# A nanobody against Helicobacter hepaticus S-ribosylhomocysteine lyase

The starting design was a 125-residue nanobody that lay against S-ribosylhomocysteine lyase from Helicobacter hepaticus, mainly through CDR3. All structures and binding outcomes described here were computed, and none was measured.

Target sequence: MPLLDSFKVDHTKMPAPAVRLAKTMQTPKGDTISVFDLRFTRPNCELLSEKGIHTMEHLIAGFMREHLNNTRVEIIDISPMGCRTGFYMSVVGAPNEYNVKEAWESSMRDVLRICDEKDIPELNIYQCGTAKMHSLKEAQDIAQVVLDKGVSVMNTQELLLKDFA

Starting nanobody: QVQLQESGGGLVQAGGSLRLSCAASGRVSSRFGYGWYRQAPGKEREFVATINSSGFTFYADSVKGRFTISRDNAKNTVYLQMNSLKPEDTAVYYCAADEIESGYLSLIAEDWDYWGQGTQVTVSS

Predicted starting complex, target first:
């Protein structure tokens, strides 16, 4: 079984909240694809609630695109991690970690401005796989913690397990 | 400033049930989350279950489906309903408490400032 890049890093050393450039690759035509780790909680120490991370997913899908998309950067997808400690964000382009940090923090401020659960995008049985599994309050409390602590930048090379350094 | 007292432990046959209680007193607030941990002789203390201030729960795989954590905010009391008990569940069970922001769940013992004295649960085969 191939060893994935995420399994080569020492999760016990990850700060949170933090952004990391997890992977870069080039397409055959020369376009850059970048993958970012948006780590909300310290792995193995804390995790996000099921409703909180699900509502956060719906909200940051739009908010991150508003703050990061431009003529040279386009978000492909932002997916929650199965361990519920963060999200992976894939983009066309090569924004640096500080651009991503700023977009993430701005998105958290946007989450705090939402006044009504009906304003959560795609919250219905037709566009959401579990429309009852949401909490605006939990998503907003998550956003507030991210802003209170501030997002740091972490470096993949400094996190590599010794066998892969 | 916060004191936790567990009760409800004892001897039970395999397949049986027990309900543990943990009463919190002192400077307790509605922002408190609670956890249950257990320690068998010669082993490290291990996570069992947690409940945050919003009532969201998380369980260790070894107890999921058998144990239920719940809370009564009016009494500042957390419960652990333990069903289908196995000899492997034999341990001292500890209650833990601290302020835990909603949307988050804490899994590690180091995150908790307040601990009870523990209650013995013994499951005979």
């Amino acid at each position: 079984m191939p060893l994935l890049d995420s399994f080569k890093v020492d999760h016990t050393k990850m700060p949170a909240p933090a952004v990391r450039l997890a992977k870069t690759m080039q397409t055959p035509k020369g376009d850059t694809i970048s993958v970012f780790d948006l780590r909300f909680t310290r792995p193995n120490c804390e995790l996000l609630s099921e409703k909180g991370i699900h509502t956060m997913e719906h909200l940051i899908a739009g908010f991150m695109r508003e703050h990061l998309n431009n003529t040279r950067v386009e978000i492909i997808d932002i997916s929650p991690m199965g361990c519920r400690t963060g999200f992976y964000m894939s983009v066309v382009g090569a924004p640096n970690e500080y651009n991503v940090k700023e977009a993430w923090e701005s998105s958290m401020r946007d989450v705090l401005r939402i006044c009504d659960e009906k304003d959560i995008p795609e919250l219905n049985i037709y566009q959401c796989g579990t429309a009852k599994m949401h909490s605006l309050k939990e998503a907003q409390d998550i956003a507030q913690v991210v802003l209170d602590k501030g997002v740091s930048v972490m470096n993949t090379q400094e996190l590599l397990l010794k066998d892969f350094a | 400033q916060v004191q936790l007292q567990e009760s409800g432990g004892g001897l039970v046959q395999a397949g049986g049930s027990l309900r543990l209680s943990c009463a919190a007193s002192g400077r307790v607030s509605s922002r408190f989350g609670y956890g249950w941990y257990r320690q068998a002789p010669g082993k490290e203390r291990e996570f069992v279950a947690t409940i945050n201030s919003s009532g969201f729960t998380f369980y260790a795989d070894s107890v999921k489906g058998r144990f239920t954590i719940s809370r009564d905010n009016a009494k500042n009391t957390v419960y652990l309903q333990m069903n289908s008990l196995k000899p492997e569940d034999t341990a001292v069970y500890y209650c833990a408490a601290d302020e835990i922001e909603s949307g988050y769940l804490s899994l590690i013992a180091e995150d908790w400032d307040y601990w009870g004295q523990g209650t013995q649960v013994t499951v005979s085969s």

Residues are numbered sequentially along each chain, without an antibody scheme. CDR3 ran beside a short target strand and its flanking loops, with binder G103, L105 and L107 forming backbone hydrogen bonds to target S49, L47 and C45, respectively. Binder Y104 nestled among target T41, L48, I142 and V145, the last two on a helix, while binder D111 made a salt bridge with target R42. From CDR2, F56 rested on target S49 and E50, and F58 on target L47.

## 1. L105Y

With L105Y, the modelled complex seemed about as tightly bound as the start, which remained the working design. The CDR3 leucine had lain against target L47. Another large side chain may be tolerable here, although the tyrosine could not be placed reliably.

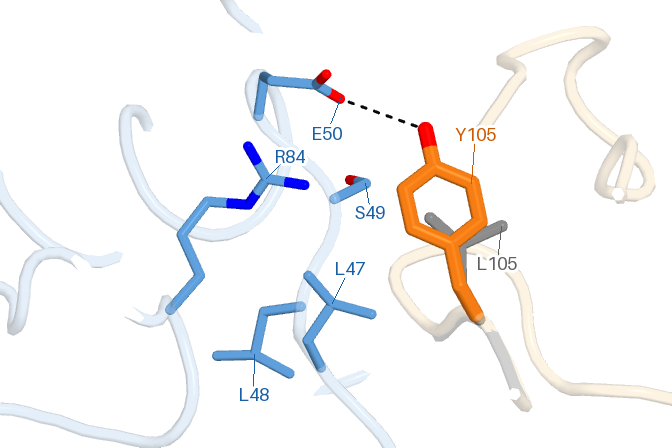
L105Y is shown near target L47, S49 and R84, with the old side chain gray, the new one orange and target residues blue. Each close-up shows one of several predicted models, with close polar atoms joined by dashes; the description keeps to bonds found in a majority of the models.

## 2. S102N

Under S102N, interaction with the target was predicted to be disfavoured, and serine stayed. This CDR3 residue had hydrogen-bonded to D141 on the target helix. The longer amide may have fitted that spacing poorly, but the mutant's pose was too uncertain to tell.

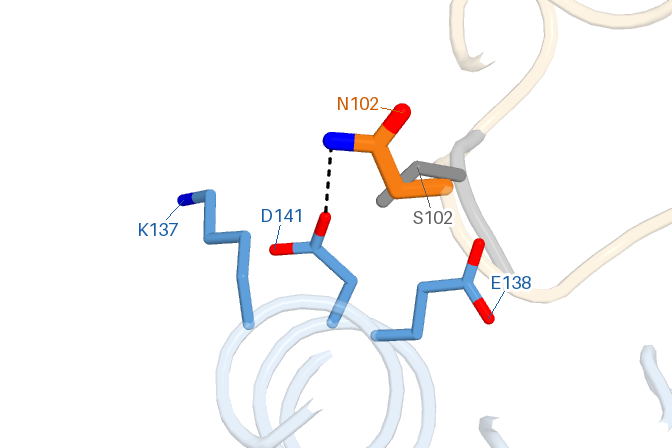
S102N is shown with target K137, E138 and D141.

## 3. F56H+L105N

Predicted binding under F56H+L105N was impaired, and neither mutation was kept. Polar groups replaced the CDR2 ring on target S49 and E50 and the CDR3 leucine on target L47. Lost nonpolar packing was a plausible cause, though no dependable pose emerged and the two effects could not be separated.

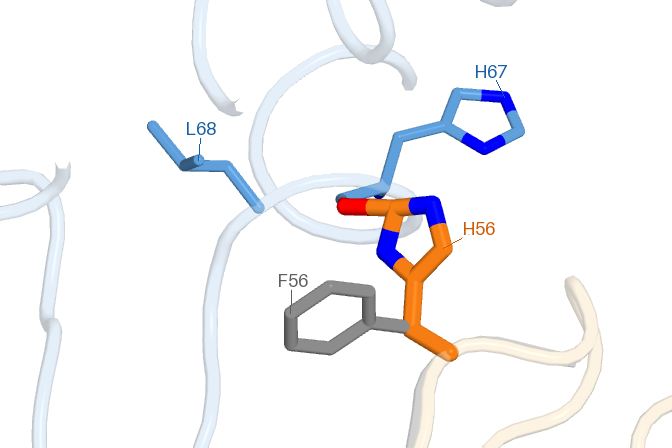
F56H is shown near target H67 and L68, with the old binder laid onto the new pose.

## 4. E101P+I108A

The binder next received E101P+I108A, and the computed outcome was an improvement, making this the working design. In CDR3, E101 had touched target V145 while holding its negative charge near target D141. Proline preserved the packing without the charge. A108 still met target C45, as isoleucine had, and added a backbone hydrogen bond to it; binder L107 also gained packing there. Relief of repulsion, a closer backbone fit, or both could account for the gain.

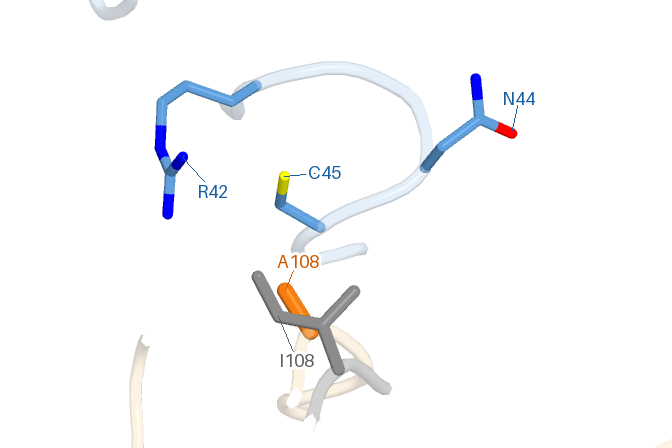
I108A is shown with target R42, N44 and C45.

## 5. Y104R+L105H

The Y104R+L105H mutant was predicted to bind far less strongly than the working design and was set aside. These CDR3 neighbours had covered a largely nonpolar surface, including target L47, L48, I142 and V145. Charged or polar replacements probably suited it badly, but their contacts could not be established.

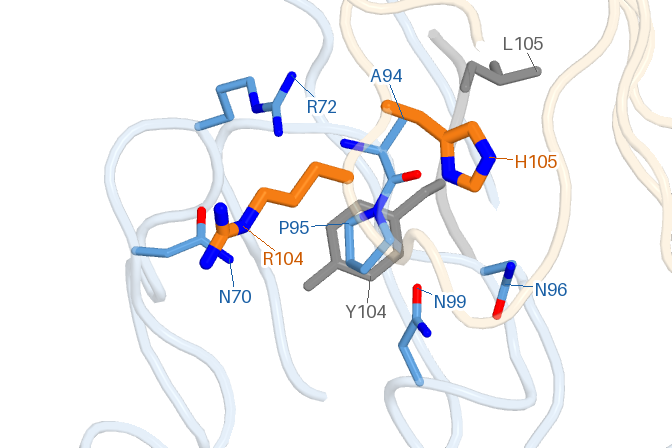
Y104R+L105H is shown near target N70, R72 and N96, with the old binder laid onto the new pose.

## 6. G103Y+L105F

With G103Y+L105F, the modelled complex seemed far more loosely bound, so the working design stood. Binder G103 and L105 had paired their backbones with target S49 and L47. Two added rings may have hindered that close approach, though the mutant gave no trustworthy pose.

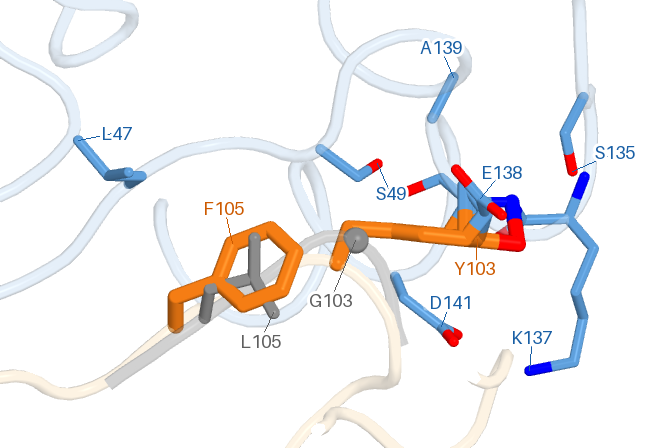
G103Y+L105F is shown with target L47, S49, E138 and D141.

## 7. S106R

Under S106R, interaction was predicted to be favoured, and the mutation was carried forward. The CDR3 serine had only grazed target C45 and E46. Arginine lay against E46 on the strand and formed a salt bridge with it, while binder D111 no longer sat close to that like charge. A long, positive side chain apparently complemented an acid that serine had left unpaired.

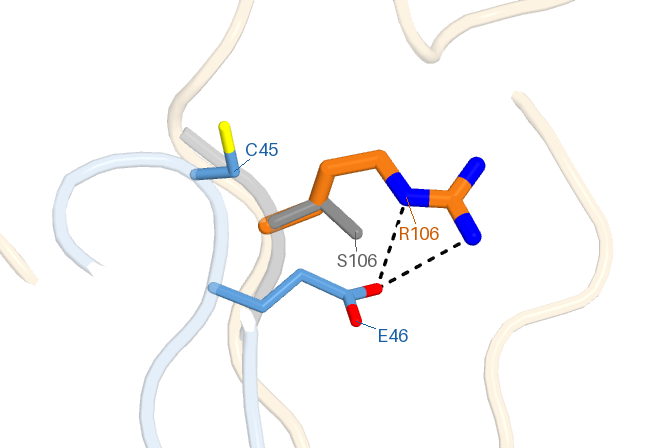
S106R is shown with target C45 and E46.

## 8. Y104R

Computed binding under Y104R alone was impaired, and tyrosine was retained. Arginine kept contact with target L48 and V145 and made a salt bridge to E46, but gave up T41 and I142. Binder F56 also reached target R84. The new contacts seemingly could not repay the loss of a broad ring between strand and helix.

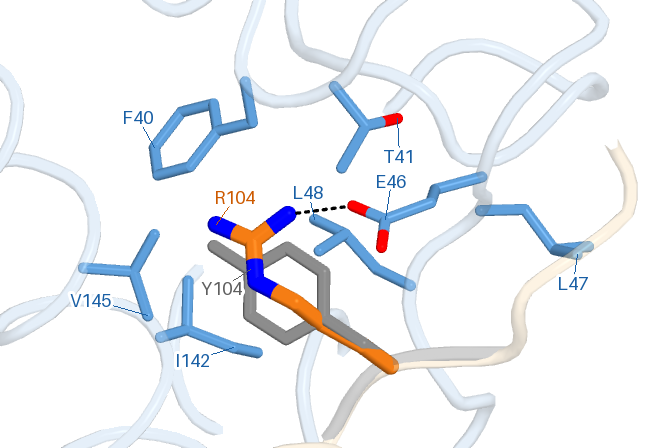
Y104R is shown with target T41, E46, L48, I142 and V145.

## 9. G103Y+L107M

When G103Y+L107M was introduced, the predicted result was a steep decline, and both were dropped. Binder G103 had bonded to target S49, while L107 had packed against target N44, C45 and L47. The new arrangement was unresolved. G103Y was shared with mutant 6, which cast suspicion on it without clearing methionine.

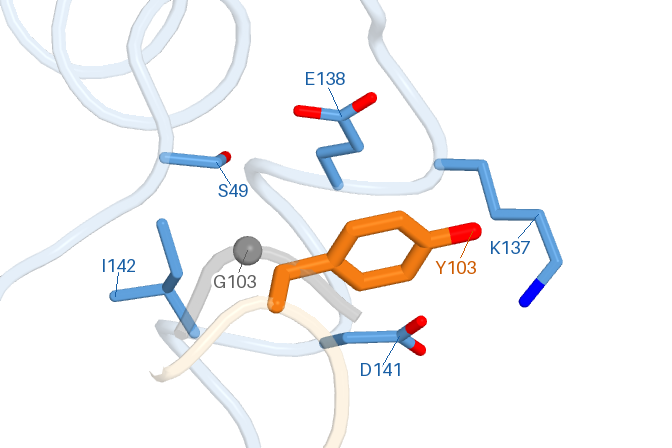
G103Y is shown with target S49, E138, D141 and I142.

## 10. F58D+D111Y

The F58D+D111Y mutant was expected to bind less strongly than the working design and was not adopted. In CDR2, aspartate scarcely reached target L47, where phenylalanine had packed. In CDR3, Y111 traded the salt bridge with target R42 for contact with C45 and E46. Binder L107 also lost its packing against target C45, and binder R31 approached the like charge of target K137. Any of these changes could have contributed.

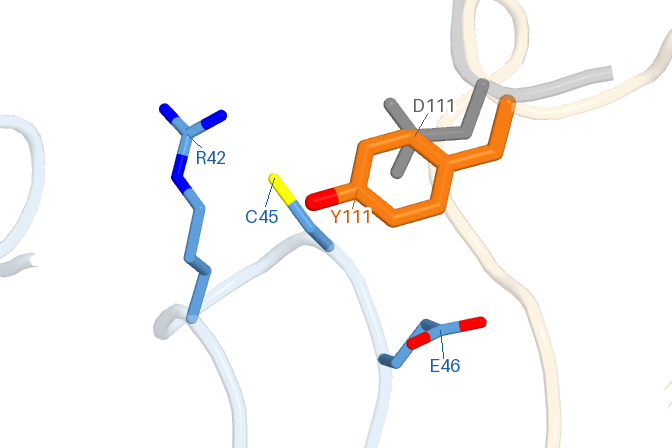
D111Y is shown with target R42, C45 and E46.

## 11. S54L+F56S

With S54L+F56S, the modelled complex seemed far more tightly bound, and this became the working design. Both positions lie in CDR2. Where S54 had merely brushed target E138, leucine packed against K137 and E138 on the helix, presumably using their aliphatic stems. F56, by then touching target S49, K51 and E138, gave way to a serine that hydrogen-bonded to E138. The pair appeared to match both the nonpolar and polar parts of this surface, though neither mutation was tested alone.

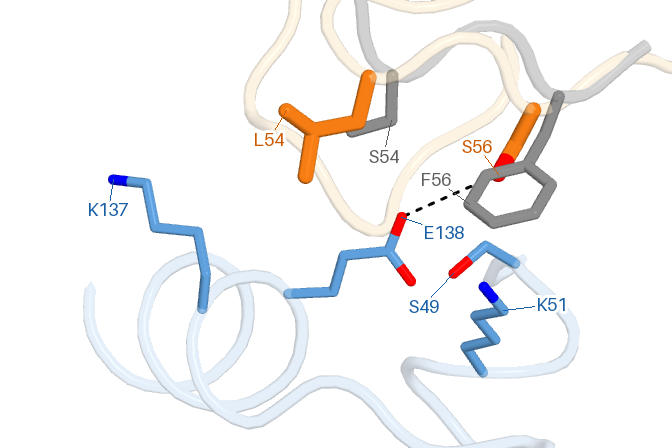
S54L+F56S is shown with target S49, K51, K137 and E138.

## 12. L54D+F58M

Under L54D+F58M, the computed interaction was disfavoured, leaving the working design unchanged. Binder D54 lost contact with target K137 and placed a negative charge beside E138, whereas M58 still rested on target L47. Repulsion and lost packing at position 54 offered the simpler explanation, but removing the ring at 58 may also have mattered.

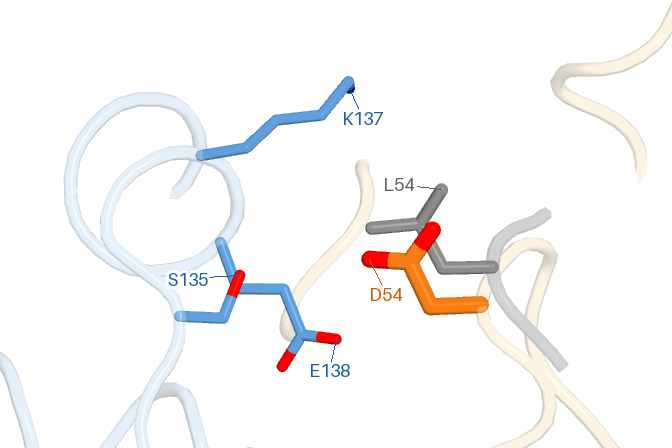
L54D is shown with target S135, K137 and E138.

## 13. G103Y+Y104T

Predicted binding under G103Y+Y104T was severely impaired, and the pair was discarded. Binder Y103 kept the backbone bond to target S49 and spread over helix residues E138, D141, I142 and V145. T104 touched only target E46, abandoning the former tyrosine contacts. Binder L54 and P101 lost their packing against target E138 and V145, respectively, and binder S102 lost its hydrogen bond to D141. Shifting the ring by one position thus seemed to unsettle contacts along the helix.

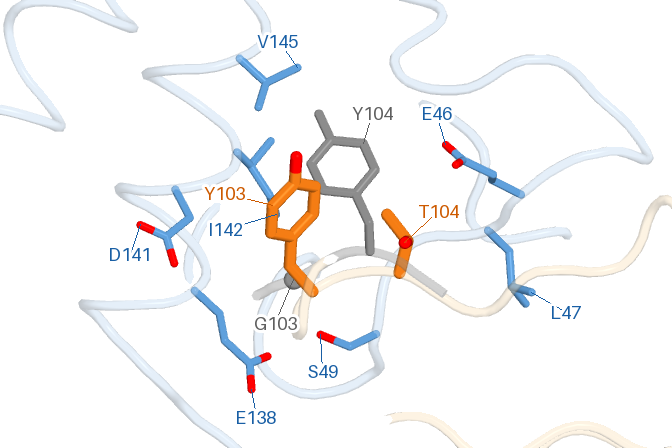
G103Y+Y104T is shown with target E46, S49, E138, I142 and V145.

## 14. P101L

The single change P101L brought a decline in predicted binding, so proline stayed. Leucine kept the contact with target V145 and added D141, while binder Y104 gained packing against target E46 and a hydrogen bond to the I142 backbone. These contacts did not explain the decline; proline's rigidity may have helped shape CDR3.

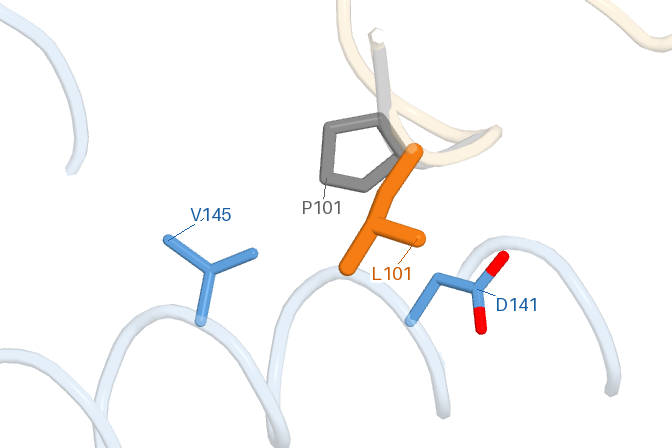
P101L is shown with target D141 and V145.

## 15. P101L+L105V

The P101L+L105V mutant was computed to bind far less strongly than the working design and was not kept. L101 now hardly reached target D141 and V145. V105 retained the backbone bond to target L47 and touched L47 and S49, but binder L107 lost its packing against target C45, and binder R31 neared target K137. The drop exceeded that of P101L alone, suggesting that the shorter, β-branched valine added a cost in this setting.

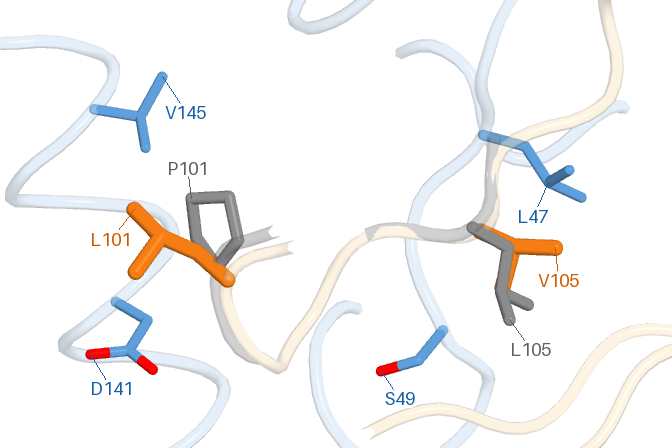
P101L+L105V is shown with target L47, S49, D141 and V145.

## 16. F58W+G103H

With F58W+G103H, the modelled complex seemed far more loosely bound, and neither mutation was retained. Tryptophan enlarged the CDR2 ring that had covered target L47, and histidine replaced the CDR3 glycine bonded to target S49. Crowding at position 103 would fit the earlier mutants there, but the pose was unreliable and tryptophan's share unknown.

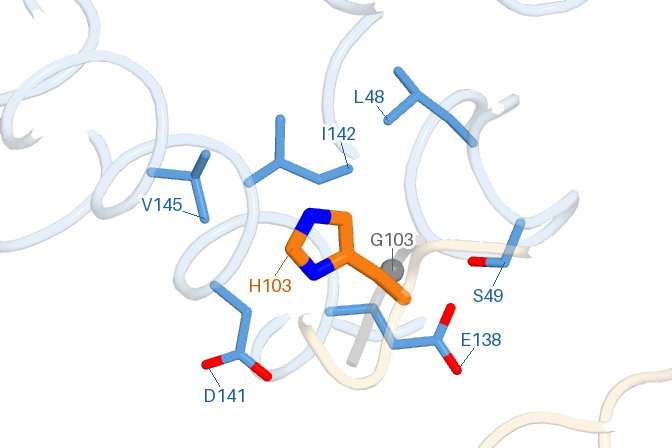
G103H is shown with target S49, E138, D141 and I142.

## The final design and what the target wants

The best design carried S54L+F56S+E101P+S106R+I108A. It was predicted to bind far better than the start, with a confidently modelled interface.

Final nanobody: QVQLQESGGGLVQAGGSLRLSCAASGRVSSRFGYGWYRQAPGKEREFVATINSLGSTFYADSVKGRFTISRDNAKNTVYLQMNSLKPEDTAVYYCAADEIPSGYLRLAAEDWDYWGQGTQVTVSS

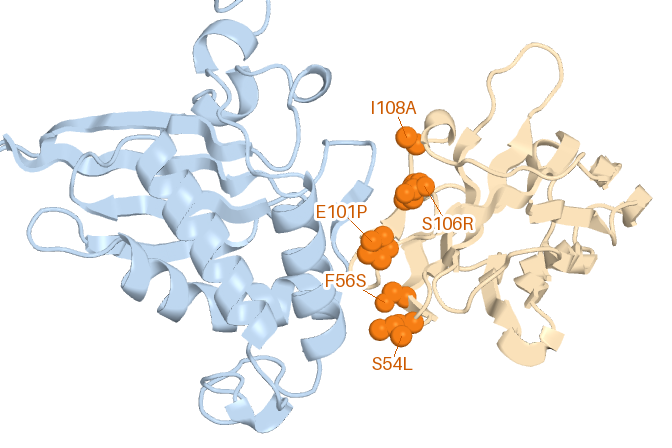
The whole final complex is shown with the target pale blue, the binder pale orange and side chains that differ from the start as orange spheres.

The predictions favoured a CDR3 whose backbone paired with target S49, L47 and C45 through G103, L105, L107 and A108. Around it, they favoured an aromatic ring at binder position 104, between strand and helix, and sizeable hydrophobic side chains at 58, 105 and 107 over target L47. The preferred polar partners were binder R106 for target E46, S102 for target D141 and D111 for target R42. Along the helix, proline fared best at binder position 101, as did a nonpolar L54 combined with a small, hydrogen-bonding S56.

The predictions weighed against designs with acids at binder positions 54 or 101, near target E138 and D141, and those with polar or shortened replacements in the hydrophobic centre. Every mutant with a bulky residue in place of G103 was predicted to bind far worse, although each also carried a second mutation.